# Exploring a minibinder's interface with an RsbRD domain protein

The target is the bacterial RsbT co-antagonist protein RsbRD N-terminal domain-containing protein.

Target sequence: MSTSKLETGSLTLLFRQLVRTAMAAQQVESSEITEFYLVQLLEGFARPGRGELLGRPLALDYLEAFHLPASQRYEKLKRVADTALFVTGIFVDSLERSLVGPDYYASLGANAYARLSAQPPRASLAELFGELAGRFPEFVRVLAEISAQDIFRRHEDTIRLYKRWVHTRGRREADLLVRRGIIPFAPPSNQRH

Starting minibinder: MKVSEKIKLIIENPKDMTREEFIEAYLEAQEEAIESGEAEPEDLLSKEELAIAYDAYMAEQNQ

In silico complex, binder last:
């Protein structure tokens, strides 16, 4: 009996497996929408380099958000919160060498999610952002577990190929991903570079 | 000058101020922004949030 279907699919399936495995290892349970949010967060950060993530202090971006129009504020706060969560979890070793007590970034991220929960773009997102805010340390542990897992490291070249395809939308990259059993797709985009 | 420009100047150089100086300056500018109609109550940051932001900024600068 073939198991090839379990090994094929999109990069989303890979990230879903990483998240589920890490949640089990850290004994974290969440709503399905929060689980899917972490998958989307990993997909989003698969694209840019680390320099862009840390090019400007997150605290300044947080302060600036409250002087932007509502739609820009939402996007800025979400970016601050997601970046704080990702950096604190995935790059914990780098952050510990740079900081005495990484709790400041965790507090900033949790507060950003709390603000998003209080003024969500849709009422249905209030619970998601509230869960992320209230249980922020648990999700940091999940992301830290992912960065330590061997399966994450073994798929680095595929993740890099996916990043290139998302950027170029090239047929060559898509064909290479399909040969690796990944169905390439990305969210609909009207985004700026 | 506009109150929004005051706030921008405050947040451009937080390390030129002590924690207490930063919080006080920002809270004063916020009060002015409400009084002038330049801000809404939901735009206001609490003293606690300002302290968190200042501490996070200073922690990053000590890298």

Every structure and binding outcome here comes from computation rather than experimental measurement.

## The binder's third helix and the loop before it

What does E42I + A56T do to the starting design? Predicted affinity rises, making this the template, the best design so far and the base for the next step. Binder Ala56 touches target Tyr104, while the branched Thr56 also reaches target Ala59 and Tyr105. Binder Ile42 keeps the glutamate's contacts, and binder Glu60 gains hydrogen bonds to the target backbone. A snugger third helix is a plausible reason, though neither substitution is tested alone.

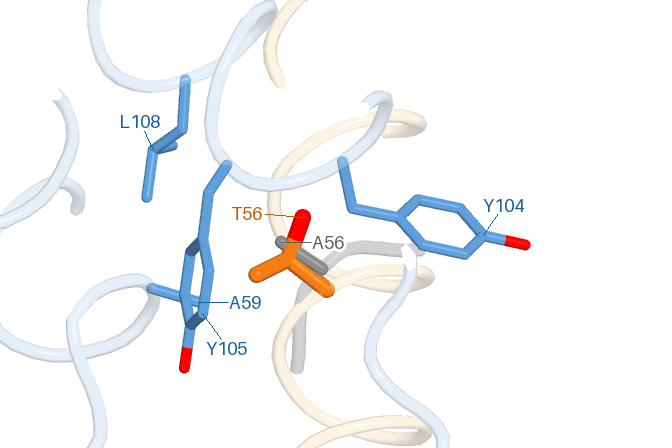
A56T beside target Ala59, Tyr104 and Tyr105, with the old side chain gray, the new one orange and target residues blue. Here and below, any dashes link polar atoms that lie close in one sampled model; the description keeps to bonds found in a majority of the models.

How does I7N + L44W + T56Y fare? Predicted binding is greatly reduced, and the template stays. The binder cannot be placed reliably, so its new contacts are unknown. Tyrosine may be too large for the space binder Thr56 fills, but either accompanying substitution could be responsible.

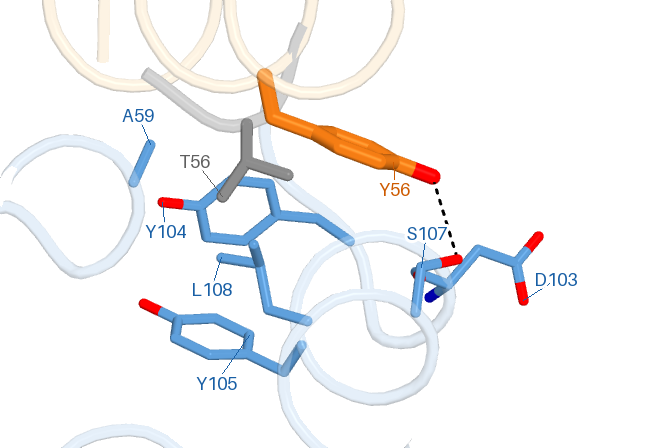
T56Y with target Ala59, Tyr104, Tyr105 and Leu108.

What about L44I + A53V? Predicted binding is essentially unchanged, so the pair is not kept. Binder Val53 extends alanine's contact with target Leu63 to Ala59 and Tyr62, without an evident net benefit. Binder residue 44 still hydrogen-bonds to target Arg115 through its backbone, which either side chain allows.

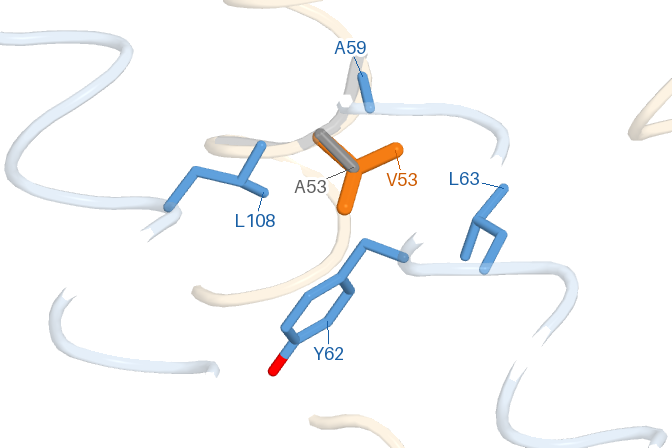
A53V among target Ala59, Tyr62 and Leu63.

Does Y57W + E60F change anything? Predicted affinity falls sharply, and both are dropped. Binder Trp57 rests on target Pro57 and Leu60, as the tyrosine does. Binder Phe60, however, cannot make glutamate's hydrogen bonds to target Tyr105 and the backbone of Leu58 and Ala59. Losing those polar links is a likely cause.

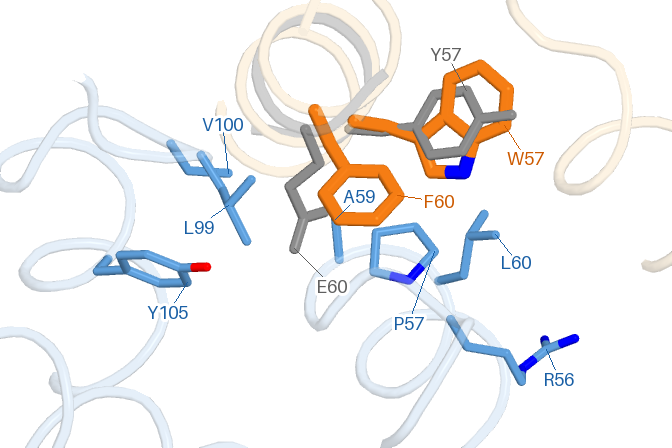
Y57W and E60F near target Pro57, Ala59, Leu60 and Tyr105.

What follows from D43E + Y57W + Q63Y? This step reduces predicted binding, leaving the template in place. Binder Glu43 preserves the salt bridge to target Arg73, and binder residue 63 still touches target Ser98. Binder Trp57 keeps target Leu60 but trades Pro57 for Ala59. These small shifts do not clearly explain the loss.

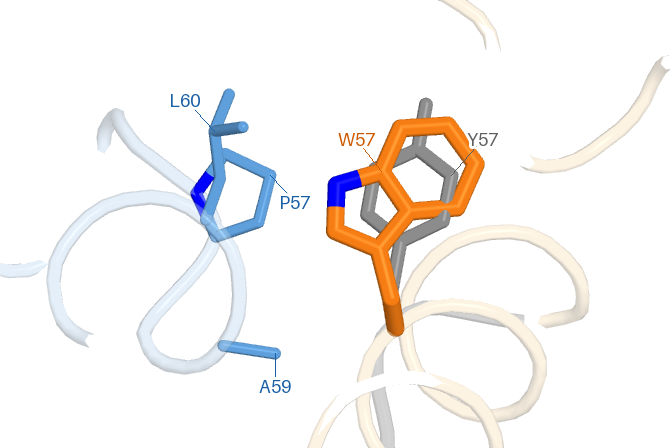
Y57W beside target Pro57, Ala59 and Leu60.

How does the template respond to I42G + I52K? A large fall in predicted affinity rules the pair out. Binder Gly42 retains its backbone bond to target Arg115 but has no side chain to lay against Gln119. Binder Ile52 sits against target Ser107 and Leu108, whereas lysine only grazes Ser107 and Asn111. Lost packing and a floppier loop may both contribute.

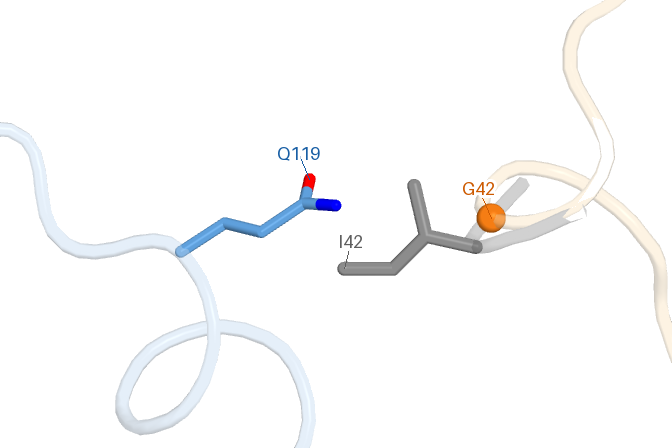
I42G next to target Gln119.

And I7L + E60A? Predicted affinity falls, so neither stays. Binder residue 7 still meets target His67, but binder Ala60 loses glutamate's hydrogen bonds and merely brushes target Val100. This again suggests that the carboxylate matters.

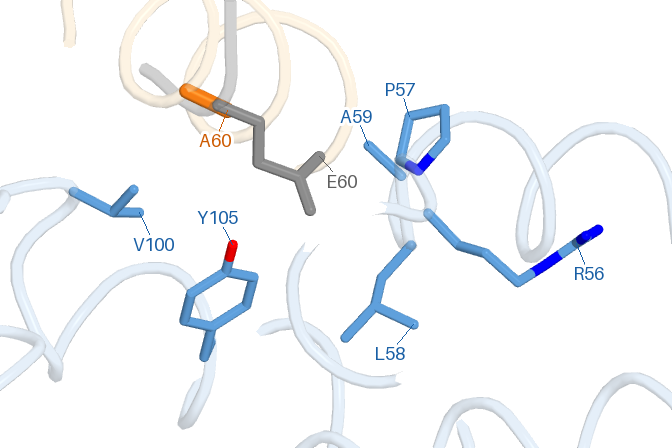
E60A with target Pro57, Leu58, Ala59, Val100 and Tyr105.

What happens with A59L + E60D? Predicted binding is reduced, and the template holds. Binder Asp60 keeps the charge and the bond to target Tyr105, but seems too short to reach the target backbone. Binder residue 59 also leaves target Val100 and Tyr104 for Gly101, so the cost may be shared.

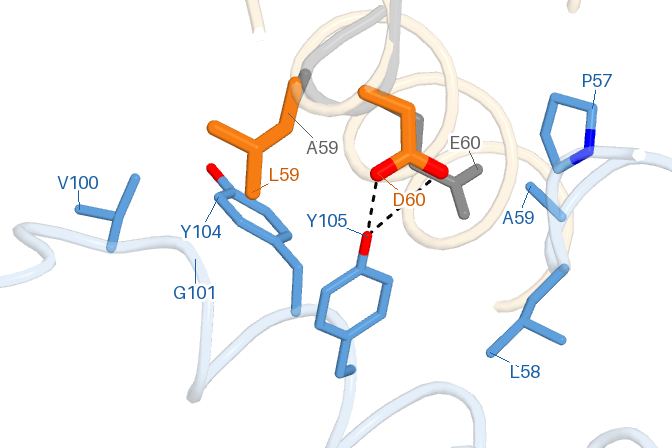
A59L and E60D near target Val100, Gly101, Tyr104 and Tyr105.

## Around target Tyr62, Leu63 and His67

Where does I11E + P14M + A53V lead? Predicted binding is improved, and all three enter the template. Binder Glu11 keeps isoleucine's contact with target Leu63, gives up Glu64 and hydrogen-bonds to His67. Binder Met14, like the proline, only skims the target, while binder Val53 again spreads across target Ala59, Tyr62 and Leu63. Valine brings no net gain in its earlier pairing, so the credit remains unassigned.

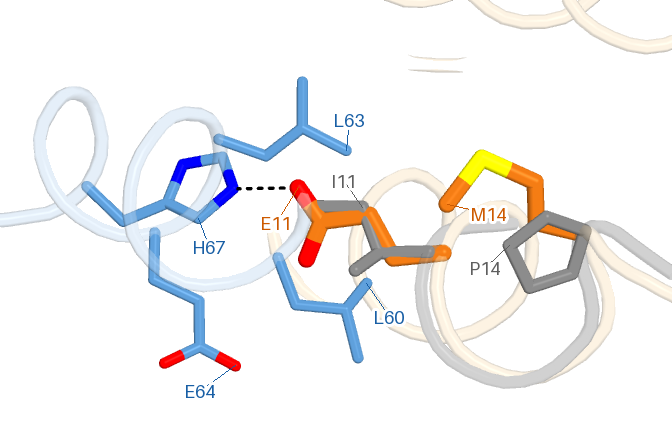
I11E and P14M near target Leu60, Leu63, Glu64 and His67, with the old binder laid onto the new pose.

What is the effect of E11I + Y26M + Q61R? Predicted affinity stays about level, and the template is retained. Binder Ile11 touches target Leu63 without bonding to His67, binder Met26 has less contact with Leu63 than tyrosine does, and binder residue 61 loses a faint touch on target Pro57. These contacts appear dispensable.

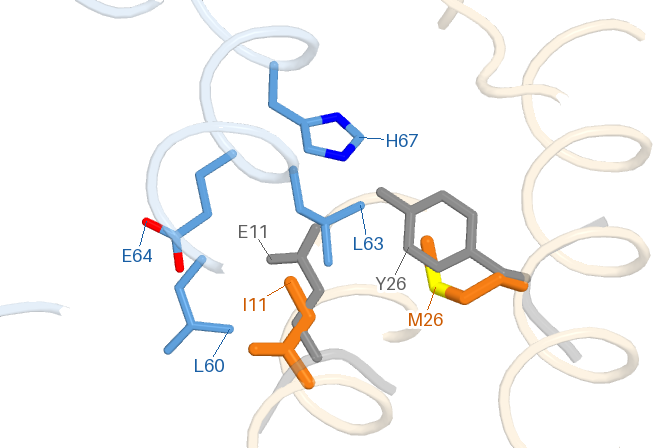
E11I and Y26M beside target Leu63, Glu64 and His67.

How does K15N + E49W compare? Predicted affinity falls, and the pair is set aside. Binder residue 15 has no lasting target contact either way. Binder Trp49 keeps a hydrogen bond to target Tyr62 and adds packing on Ser107, Leu108 and Asn111, but forfeits glutamate's salt bridge with Arg115. Binder Ile52 also loses its packing, perhaps displaced by the large ring.

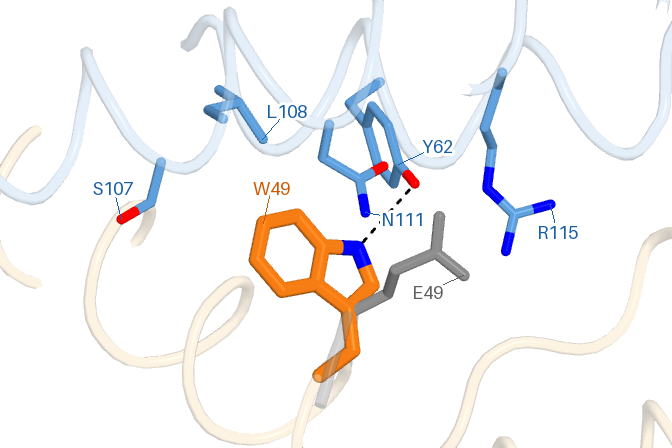
E49W among target Tyr62, Ser107, Leu108, Asn111 and Arg115.

What comes of E49Y + Q61A? Predicted binding is greatly reduced, so neither is adopted. Binder Tyr49 touches target Asn111 in place of glutamate's bonds to Tyr62 and Arg115, and binder Ile52 slips off target Leu108. Since binder Gln61 has only a marginal contact to lose, position 49 is the likelier cause.

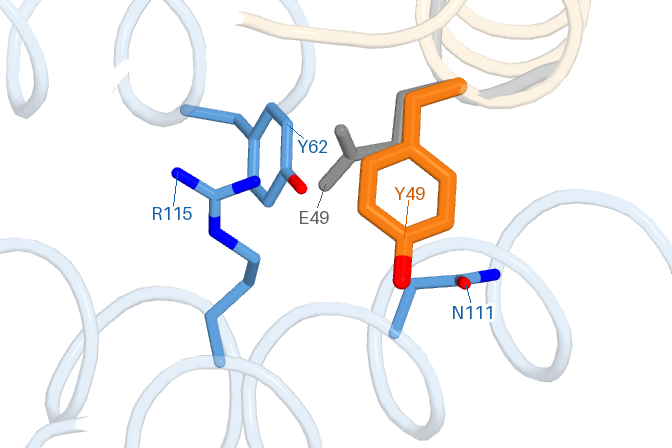
E49Y with target Tyr62, Asn111 and Arg115.

Does E11Q + K15Q make a difference? Predicted binding is about unchanged, and the template stands. Binder Gln11 stays on target Leu63 but loses the hydrogen bond to His67, which binder Tyr26 picks up, possibly compensating. Binder residue 15 still makes no persistent contact.

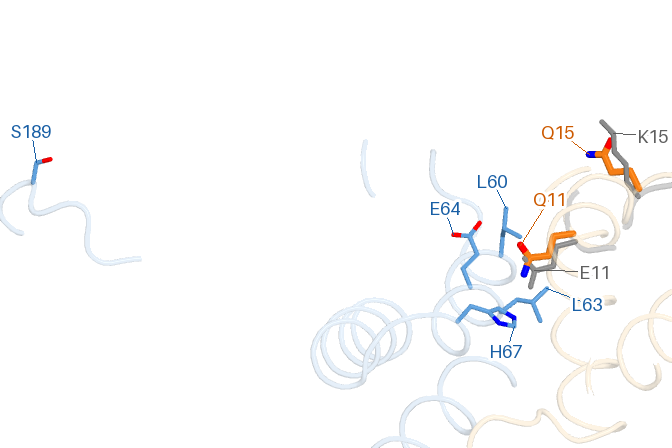
E11Q and K15Q with target Leu60, Leu63, Glu64 and His67.

What does Y26R + I34L bring? Predicted affinity rises, and this design becomes the template. Neither new side chain holds a stable target contact, although the outgoing Tyr26 lies against target Leu63. Binder Lys8 and Glu11 gain packing on target His67, while binder Leu45 leaves target Tyr62. The benefit may be indirect, but the contacts do not settle it.

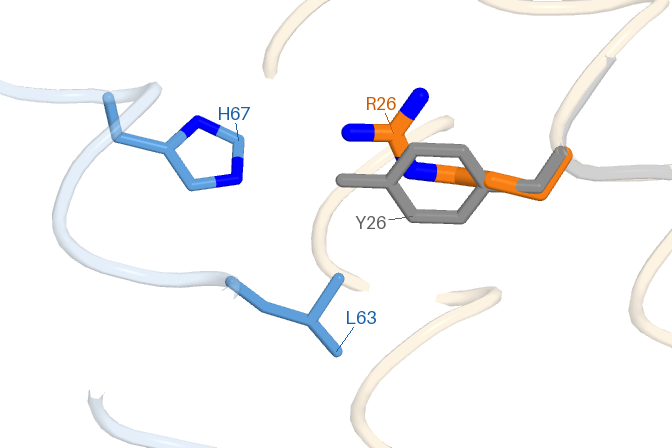
Y26R with target Leu63 and His67.

## Packing near target Pro57 and Phe66

How does F22Q + Y57I + N62I turn out? Predicted affinity falls steeply, and all three are discarded. Binder Ile57 keeps target Leu60 but exchanges Pro57 for Ala59 and Leu63, while binder Glu60 loses packing on target Tyr105. Binder residue 22 gives up a light touch on target Leu63, and binder Ile62 sits more firmly on target Leu99. Removing the aromatic rings may disturb the interface or the binder's own fold.

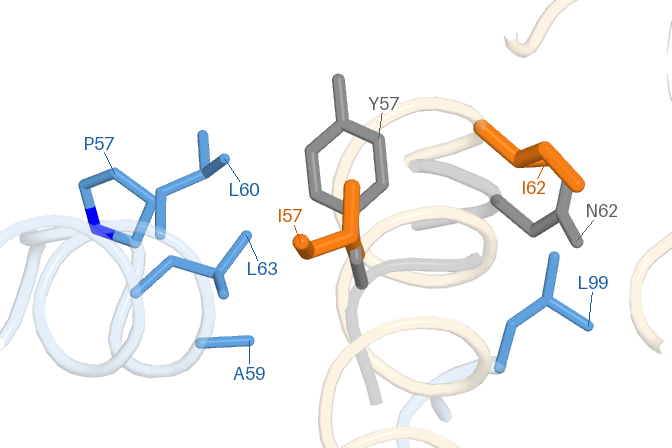
Y57I and N62I near target Pro57, Leu60, Leu63 and Leu99.

What happens with K8Q + L45Y? Predicted binding is greatly reduced, and the template stays. The binder takes a different pose, with residue 8 leaving target His67 and residue 45 meeting target Phe36 instead of Phe66. Tyrosine may not fit leucine's place, although this step cannot separate the substitutions.

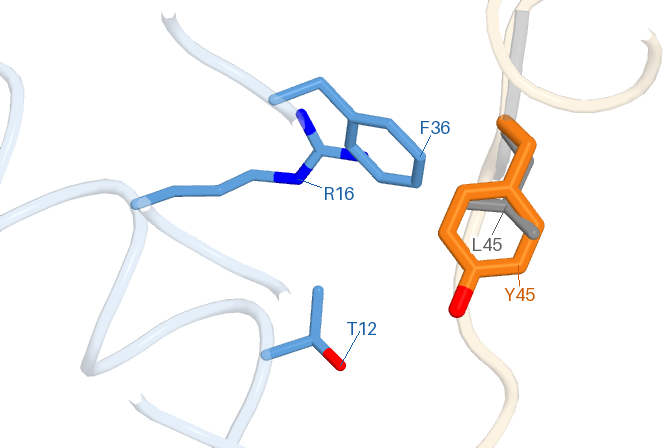
L45Y near target Thr12, Arg16 and Phe36, with the old binder laid onto the new pose.

## The interface as a whole

The best design carries I11E + P14M + Y26R + I34L + E42I + A53V + A56T, and its predicted binding is greatly improved over the start.

Its sequence: MKVSEKIKLIEENMKDMTREEFIEARLEAQEEALESGEAEPIDLLSKEELAIVYDTYMAEQNQ

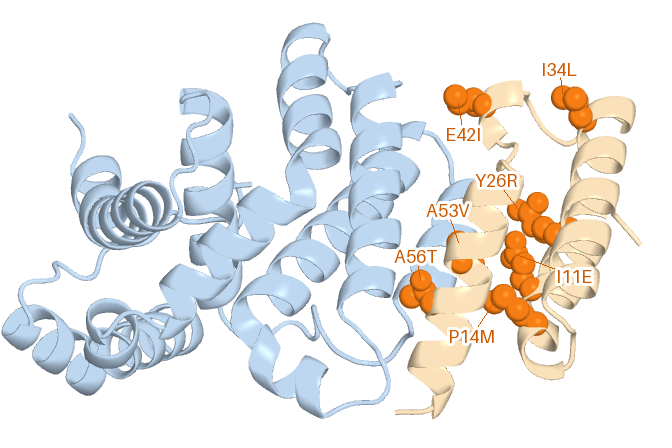
The final complex, with the target pale blue, the binder pale orange and side chains that differ from the start as orange spheres.

The predictions favor a third helix anchored by glutamates. Binder Glu49 pairs with target Tyr62 and Arg115, while binder Glu60 reaches target Tyr105 and the backbone of Leu58 and Ala59. Between them, the favored binder has compact, branched Ile52, Val53 and Thr56, plus aromatic Tyr57 against target Pro57 and Leu60.

In the binder's loop, the favored arrangement has backbone bonds from residues 42 and 44 to target Arg115, an acid at 43 for target Arg73, and leucine at 45 for target Phe66. Binder positions 11 and 26 appear more tolerant.

The predictions disfavor designs with aromatics at binder positions 45, 49, 56 or 60, shorter side chains at 60, tryptophan or isoleucine at 57, or glycine at 42 with lysine at 52. Each of these comes with other substitutions, so their individual costs remain inferences.